# Tuning a nanobody against a (2Fe-2S)-binding protein

The target is a (2Fe-2S)-binding protein from a Gracilibacteria bacterium.

Target sequence: MTQLRIENNKGELIKEVPIDVGRVLLSQLESHDIEIPNACRTGMCAACMCKIVSGSEHVIKNLRGEPAFPLGEDEVMTCIAGVKETDETIVLQTLYE

Starting nanobody, numbered sequentially along the chain: QVKLEESGGGLVQAGRSLRLSCAASEHHDGLRLDGWFRQAPGKERESVAVILWKIDRISYADSVKGRFTISRDNAKKTLYLQMNSLKPEDTAVYYCAAIFIGRRATVSWGQGTQVTVSS

Structure prediction before any mutation:
Amino acid sequence: MTQLRIENNKGELIKEVPIDVGRVLLSQLESHDIEIPNACRTGMCAACMCKIVSGSEHVIKNLRGEPAFPLGEDEVMTCIAGVKETDETIVLQTLYE
Amino acid sequence: QVKLEESGGGLVQAGRSLRLSCAASEHHDGLRLDGWFRQAPGKERESVAVILWKIDRISYADSVKGRFTISRDNAKKTLYLQMNSLKPEDTAVYYCAAIFIGRRATVSWGQGTQVTVSS
Repeated sequence: MTQLRIENNKGELIKEVPIDVGRVLLSQLESHDIEIPNACRTGMCAACMCKIVSGSEHVIKNLRGEPAFPLGEDEVMTCIAGVKETDETIVLQTLYE
Repeated sequence: QVKLEESGGGLVQAGRSLRLSCAASEHHDGLRLDGWFRQAPGKERESVAVILWKIDRISYADSVKGRFTISRDNAKKTLYLQMNSLKPEDTAVYYCAAIFIGRRATVSWGQGTQVTVSS
């Protein structure tokens, strides 16, 4: 089963959850009781930002909107981003804890 | 909840500068994002500049890069936006925001300050 792996900002595992290609990352994580900081939920702020540790080629950074400012290659706003169908685990780290 | 008060707006000619200030009622240690946002008539509010203090990252909207500079004075608990080379399209109400990131993100907004740039 393809997994979305969430780590804290020190690289420690928080949780692995099944990938859901139809939902933005923030919503998927919230449905599994993983709290990611958020405020605007529209790509305007950066509260929901995470670092992509691996699997960045399978991340859709603009599934439900456009980031209000440029992102680094390993950055994603979980409130507007999603994932493609893949057989590889995608690993994200929180930026804030 | 932090209280925010913007100042420094006004009417200026294109090509001139303004410096906006955002005074905060208190300083909070911990994870924090501060930013300036703006809303022009008939448009949605947009990000102008944000500071992510934990990772020492400053990001600007493409439309203001090279012209605007965000900064903070921790001793005065004040966030600044230096706006140089102003253009008529910068006309908007400017809001500051403090996004306190703990277990949940909470947002404090200021009341806004009008910036009008005439040609």

All structures and binding effects here are computed, and only experiments could confirm them.

## Across the binder's CDR loops

Trial 1: What does Arg103→Gly do in CDR3?

Prediction: The mutation is neutral. The starting design has no reliable docking position, and removing this long, charged side chain does not supply one. The start remains the template.

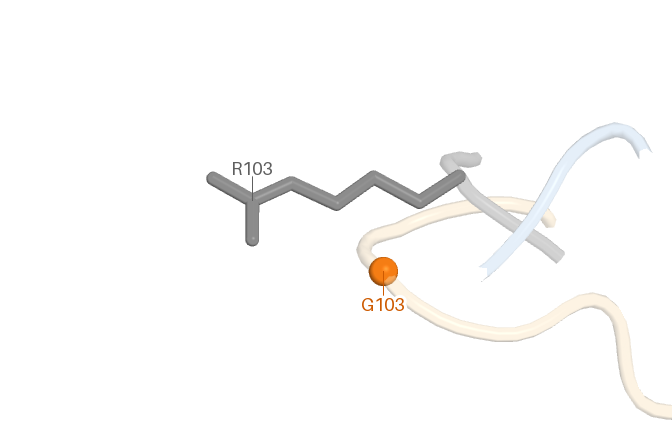
Arg103→Gly, with the old binder overlaid on the new pose and no target residue nearby; close-ups show old side chains in gray, new ones in orange and target residues in blue. Throughout, dashed lines are the polar contacts of just the one model drawn; the text goes by what most predictions agree on, which may be fewer bonds.

Trial 2: How do Leu31→Phe, Ser59→Ile and Ile99→Lys fare together?

Prediction: The trio underperforms in silico. It alters all three CDRs, and the binder's placement stays too uncertain for contacts to explain the drop.

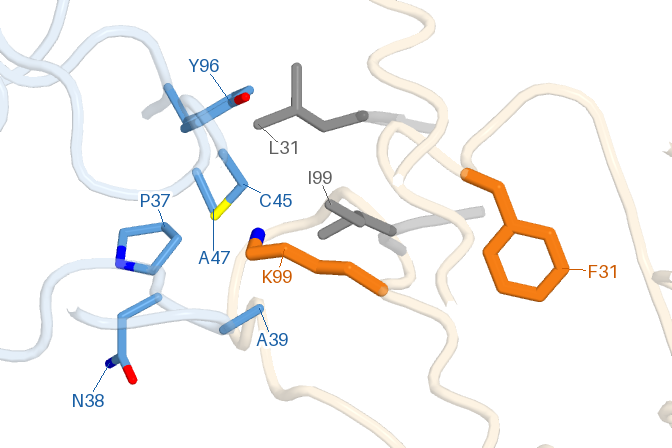
Ile99→Lys and Leu31→Phe, with target Pro37, Ala39, Cys45, Ala47 and Tyr96.

Trial 3: What about Ile55→Phe, Arg57→Phe and Ala105→Val?

Prediction: This set is inferior by the score. Two aromatic rings in CDR2 and a larger hydrophobic residue in CDR3 leave the docking unresolved.

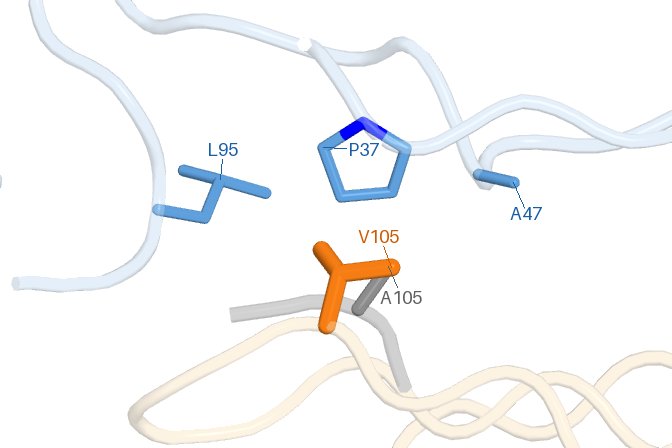
Ala105→Val, old binder overlaid, with target Pro37, Ala47 and Leu95.

Trial 4: What comes of Ser59→Val with Ala105→Pro?

Prediction: The pair is neutral. Both residues limit backbone freedom, but no dependable binding mode emerges.

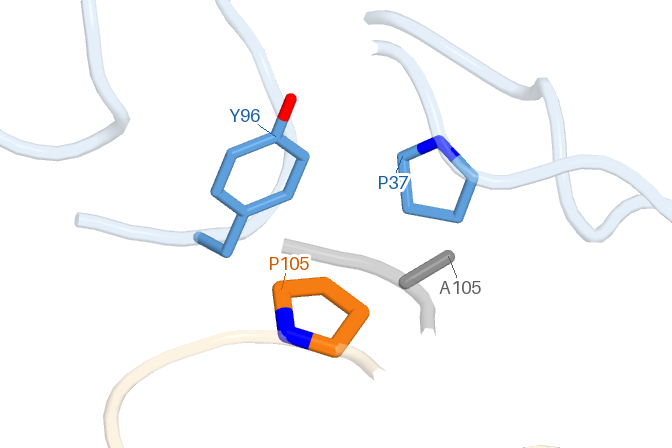
Ala105→Pro, old binder overlaid, with target Pro37 and Tyr96.

Trial 5: How does the binder take Leu31→Trp and Arg57→Leu?

Prediction: The combination is deleterious. CDR1 gains bulk and CDR2 loses a charge, with still no trustworthy interface to interpret.

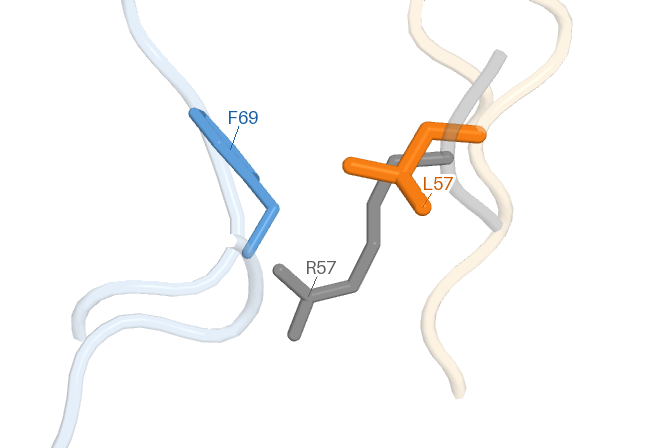
Arg57→Leu, old binder overlaid, with target Phe69.

Trial 6: Does Arg103→Lys matter?

Prediction: It scores level with the template. The positive charge is kept, and the docking is as uncertain as before.

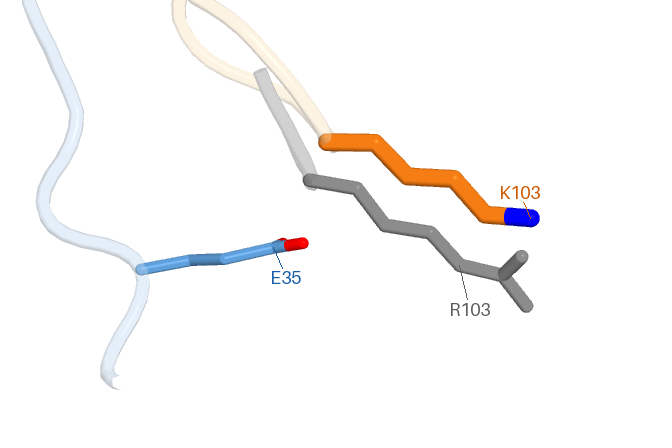
Arg103→Lys, with target Glu35.

Trial 7: What follows from Leu52→Ile and Ser59→Leu in CDR2?

Prediction: The pair is strongly beneficial and becomes the template. The binder now adopts a well-defined pose, with its Ile52 against target Tyr96 and its Leu59 against target Phe69. Aliphatic side chains suit these aromatic surfaces and plausibly anchor the loop, though neither mutation is tested alone.

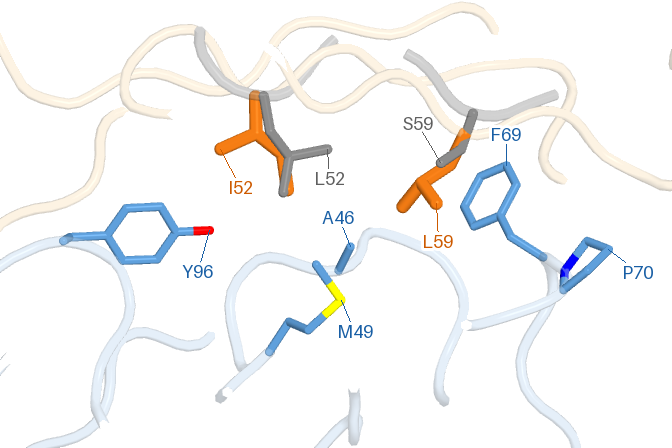
Ser59→Leu and Leu52→Ile, with target Ala46, Met49, Phe69, Pro70 and Tyr96.

## CDR1, CDR3 and the target's Pro37–Ala47 stretch

Trial 8: What is the effect of Leu33→Ile, Gly102→Asp and Val107→Ile?

Prediction: The trio outperforms the template in silico and replaces it. Binder residue 33 moves its contact from target Ala46 to Ala47, and the new Asp102 grazes target Pro37. Binder Ile107 rests against target Ala39, which valine only skimmed, and framework Trp109 picks up target Met44. A closer hydrophobic fit may explain the gain, but the credit belongs to the set.

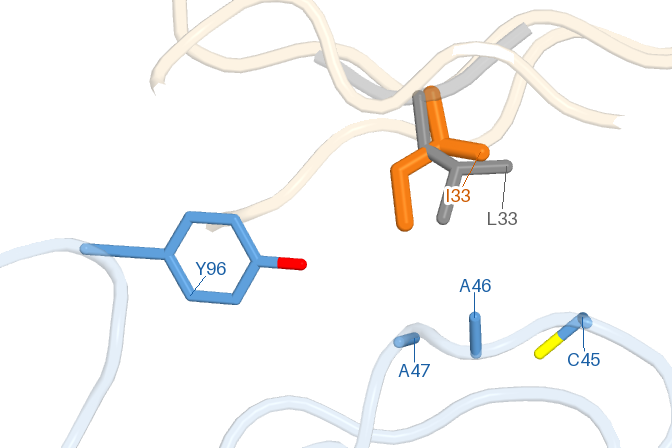
Leu33→Ile, with target Cys45, Ala46, Ala47 and Tyr96.

Trial 9: Where do Ile33→Val, Arg103→Tyr and Ile107→Val lead?

Prediction: The result is inferior by the score. Binder Val33 still meets target Ala47, and Tyr103 lies against target Glu35, which arginine only brushed. However, the shorter Val107 nearly loses target Ala39, and binder Trp109 leaves target Met44. This reversal suggests that isoleucine's extra carbon at 107 is useful.

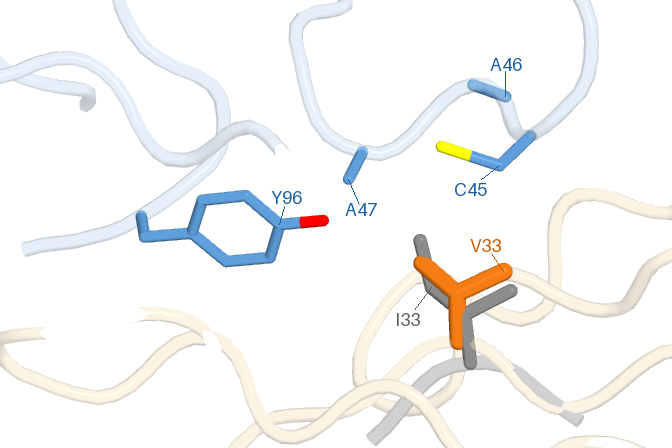
Ile33→Val, with target Cys45, Ala46, Ala47 and Tyr96.

Trial 10: What happens with Ile33→Tyr and Ile99→Val?

Prediction: The pair is strongly deleterious. Binder Tyr33 keeps target Ala47 and hydrogen-bonds to the backbone of target Cys45, but Val99 gives up isoleucine's contact with that cysteine. The pose shifts, and despite new contacts elsewhere, binder Ile101 loses target Ala47 and Tyr96 while Trp109 loses target Met44. One added hydrogen bond apparently cannot repay the disrupted packing.

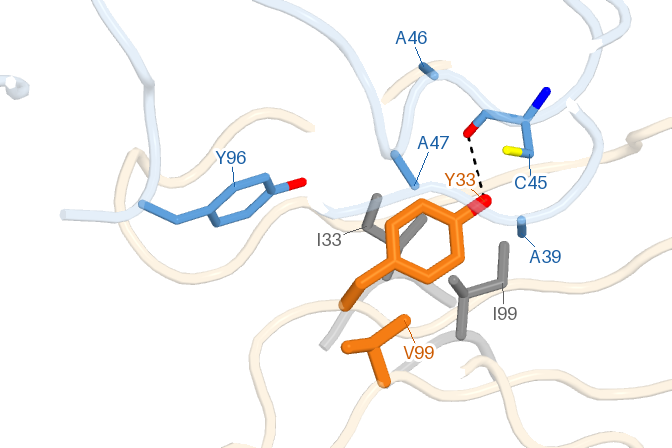
Ile33→Tyr and Ile99→Val, with target Ala39, Cys45, Ala46, Ala47 and Tyr96.

Trial 11: Does Gly30→Arg in CDR1 change anything?

Prediction: It is neutral, so the template stands. Neither residue has a lasting contact with the target, which probably explains the tolerance. Binder Ala105 gains a contact with target Ala39, to no evident benefit.

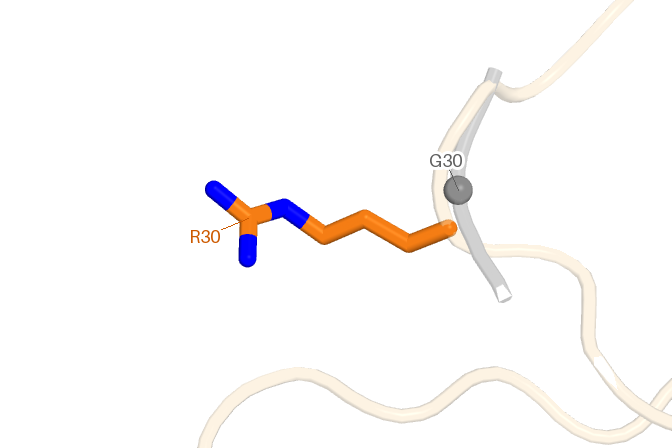
Gly30→Arg, with no target residue close enough to draw.

## Around the target's Ala46, Phe69 and Tyr96

Trial 12: How do Ile52→Val and Ala105→Pro perform?

Prediction: They underperform in silico. Binder Val52 retains target Tyr96, and Pro105 adds target Ala39 to alanine's contact with Asn38, so no lost contact explains the result. Valine may fill its space less well, or proline may constrain CDR3 awkwardly.

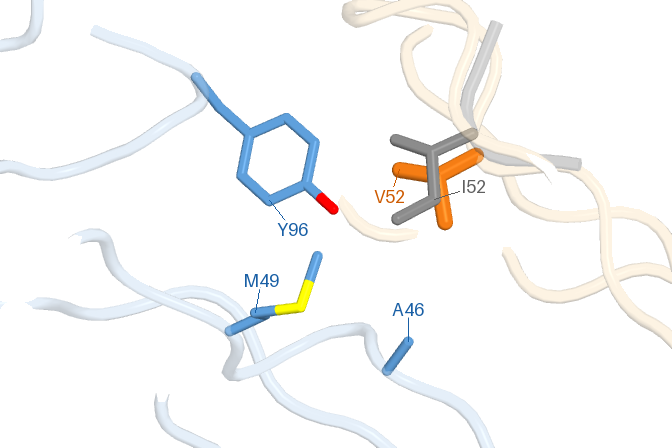
Ile52→Val, with target Ala46, Met49 and Tyr96.

Trial 13: What do Lys54→Ala, Leu59→Ser and Arg103→Gly do?

Prediction: Together they are deleterious. Binder Ala54 and Ser59 still reach target Tyr96 and Phe69 respectively, with less surface to offer, and residue 103 trades a faint touch on target Glu35 for one on Pro37. Other contacts form around target Tyr96 and Ala46, but framework Ser47 loses target Phe69 and framework Asp62 loses target Pro70. Thinner coverage of that patch is a likely cost.

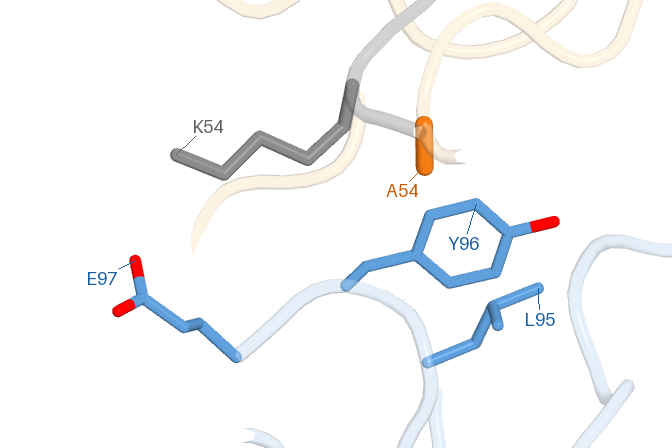
Lys54→Ala, with target Leu95, Tyr96 and Glu97.

Trial 14: What does Ile33→Leu do by itself?

Prediction: It is on a par with the template, which keeps isoleucine. Binder Leu33 touches target Ala46 as well as Ala47, while binder Ile99 loses target Cys45. Either isomer seems to fit, hinting that the gain in trial 8 owed more to its other mutations.

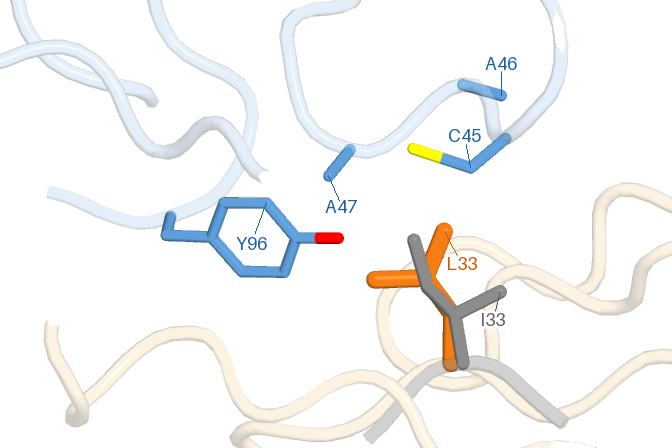
Ile33→Leu, with target Cys45, Ala46, Ala47 and Tyr96.

Trial 15: What about Leu59→Ser with Asp102→Arg?

Prediction: The pair is inferior by the score. Binder residue 102 only grazes target Pro37 with either charge. Ser59 stays beside target Phe69, but binder Ser47 again loses that ring. The repeat points toward leucine supporting this patch, although the charge reversal could contribute.

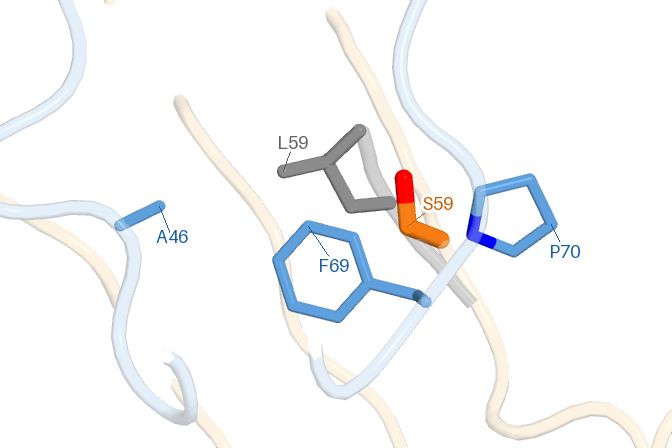
Leu59→Ser, with target Ala46, Phe69 and Pro70.

Trial 16: How does the template respond to Ile52→Tyr, Ile55→Pro and Arg103→Lys?

Prediction: The set is deleterious. Binder Tyr52 exchanges packing against target Tyr96 for a hydrogen bond to the backbone of target Ala46. Pro55 loses isoleucine's hold on target Leu95, while Lys103, like arginine, hardly reaches target Glu35. Binder Lys54 and Ile99 also part from target Tyr96 and Cys45 respectively. Again, lost packing seems to outweigh a new hydrogen bond.

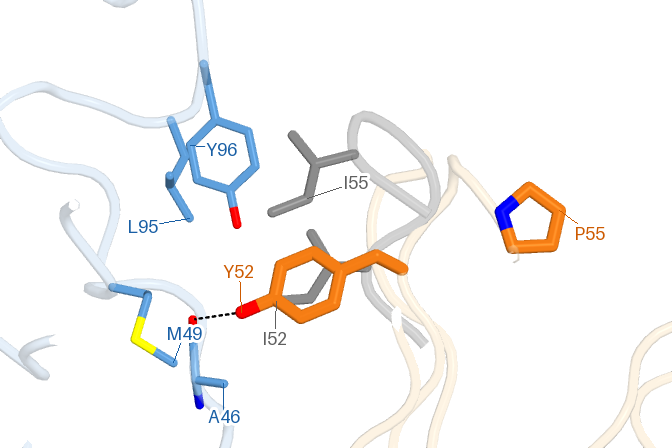
Ile52→Tyr and Ile55→Pro, with target Ala46, Met49, Leu95 and Tyr96.

Trial 17: What results from Leu31→Phe and Leu59→Ile?

Prediction: The pair underperforms by a wide margin, and the contacts do not show why. Binder residue 31 has no stable target partner before or after, and Ile59 meets target Phe69 as leucine did. Either the ring at 31 or the branching near the backbone at 59 could be responsible.

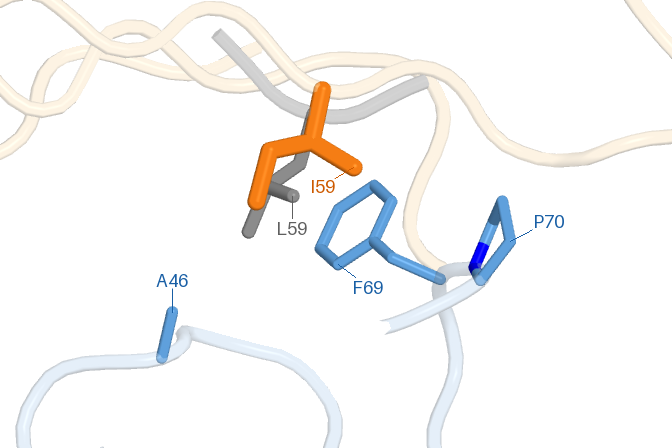
Leu59→Ile, with target Ala46, Phe69 and Pro70.

Trial 18: What does Leu31→Asn do alone?

Prediction: It is beneficial and becomes the template. Binder Asn31 lightly touches target Tyr96, where leucine had no steady contact. Binder Ile52 gains target Ala46 and Met49, and Ala105 gains target Pro37. A small polar residue may suit this peripheral position and let the neighboring loops settle, consistent with the poorer showing of every design carrying Phe or Trp here.

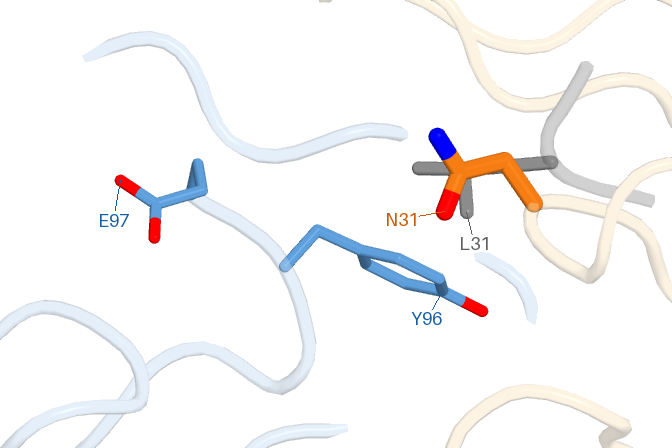
Leu31→Asn, with target Tyr96 and Glu97.

## The target's Glu75 and Pro37–Ala39

Trial 19: How do Arg57→His, Ala105→Leu and Ile107→Gln fare?

Prediction: The trio is far inferior by the score. Binder Arg57's salt bridge to target Glu75 becomes a hydrogen bond from histidine. Leu105 keeps target Pro37 and Asn38 but loses alanine's backbone hydrogen bond with Asn38, and polar Gln107 only skims target Ala39. Binder Ile52 swaps target Ala46 and Met49 for Tyr96, among other rearrangements. Each mutated site gives something up, so the cost cannot be pinned on one.

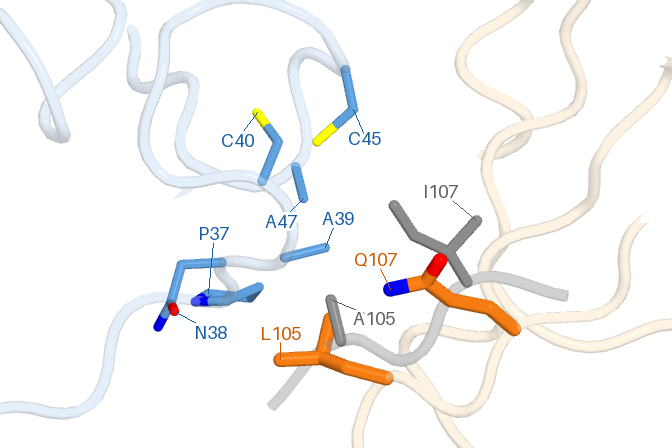
Ala105→Leu and Ile107→Gln, with target Pro37, Asn38, Ala39, Cys40, Cys45 and Ala47.

## What this target wants from a binder

The best design comes from trial 18 and carries Leu31→Asn, Leu33→Ile, Leu52→Ile, Ser59→Leu, Gly102→Asp and Val107→Ile. It is far superior to the start by the score, with a confidently modelled interface.

Final sequence: QVKLEESGGGLVQAGRSLRLSCAASEHHDGNRIDGWFRQAPGKERESVAVIIWKIDRILYADSVKGRFTISRDNAKKTLYLQMNSLKPEDTAVYYCAAIFIDRRATISWGQGTQVTVSS

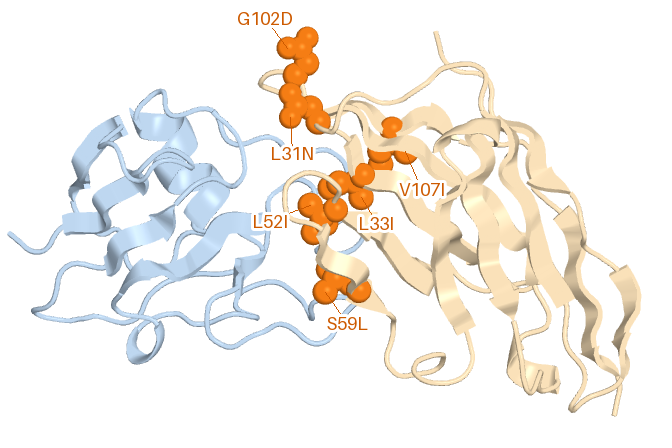
The final complex, with the target in pale blue, the binder in pale orange and side chains that differ from the start as orange spheres.

The predictions favor a largely hydrophobic interface built on medium-sized aliphatic side chains. In CDR2, that means Ile52 against target Ala46 and Met49, Ile55 against target Leu95, and Leu59 with Val50 against target Phe69. Binder Lys54 lies along target Tyr96. In CDR1, Ile or Leu at 33 covers target Ala46 and Ala47. In CDR3, Ile101 spans target Pro37, Ala47 and Tyr96, and Ile107 covers target Ala39.

The framework contributes too, although it goes unmutated here. Its Phe37, Ser47 and Trp109 gather around target Met44, and its Asp62 meets target Pro70.

The modelled polar anchors are salt bridges from binder Arg57 to target Glu75 and from binder Arg103 to target Glu35, plus a backbone hydrogen bond between the binder's small Ala105 and target Asn38. At binder position 31, the predictions prefer polar asparagine to leucine.

They lean against aromatic residues at binder positions 31, 33 and 52, serine or isoleucine at 59, shorter or polar residues at 107, and giving up Arg57. Those warnings come from combined mutations, so they are less certain for any single position. Above all, the predictions favor preserving close packing over adding a hydrogen bond at its expense.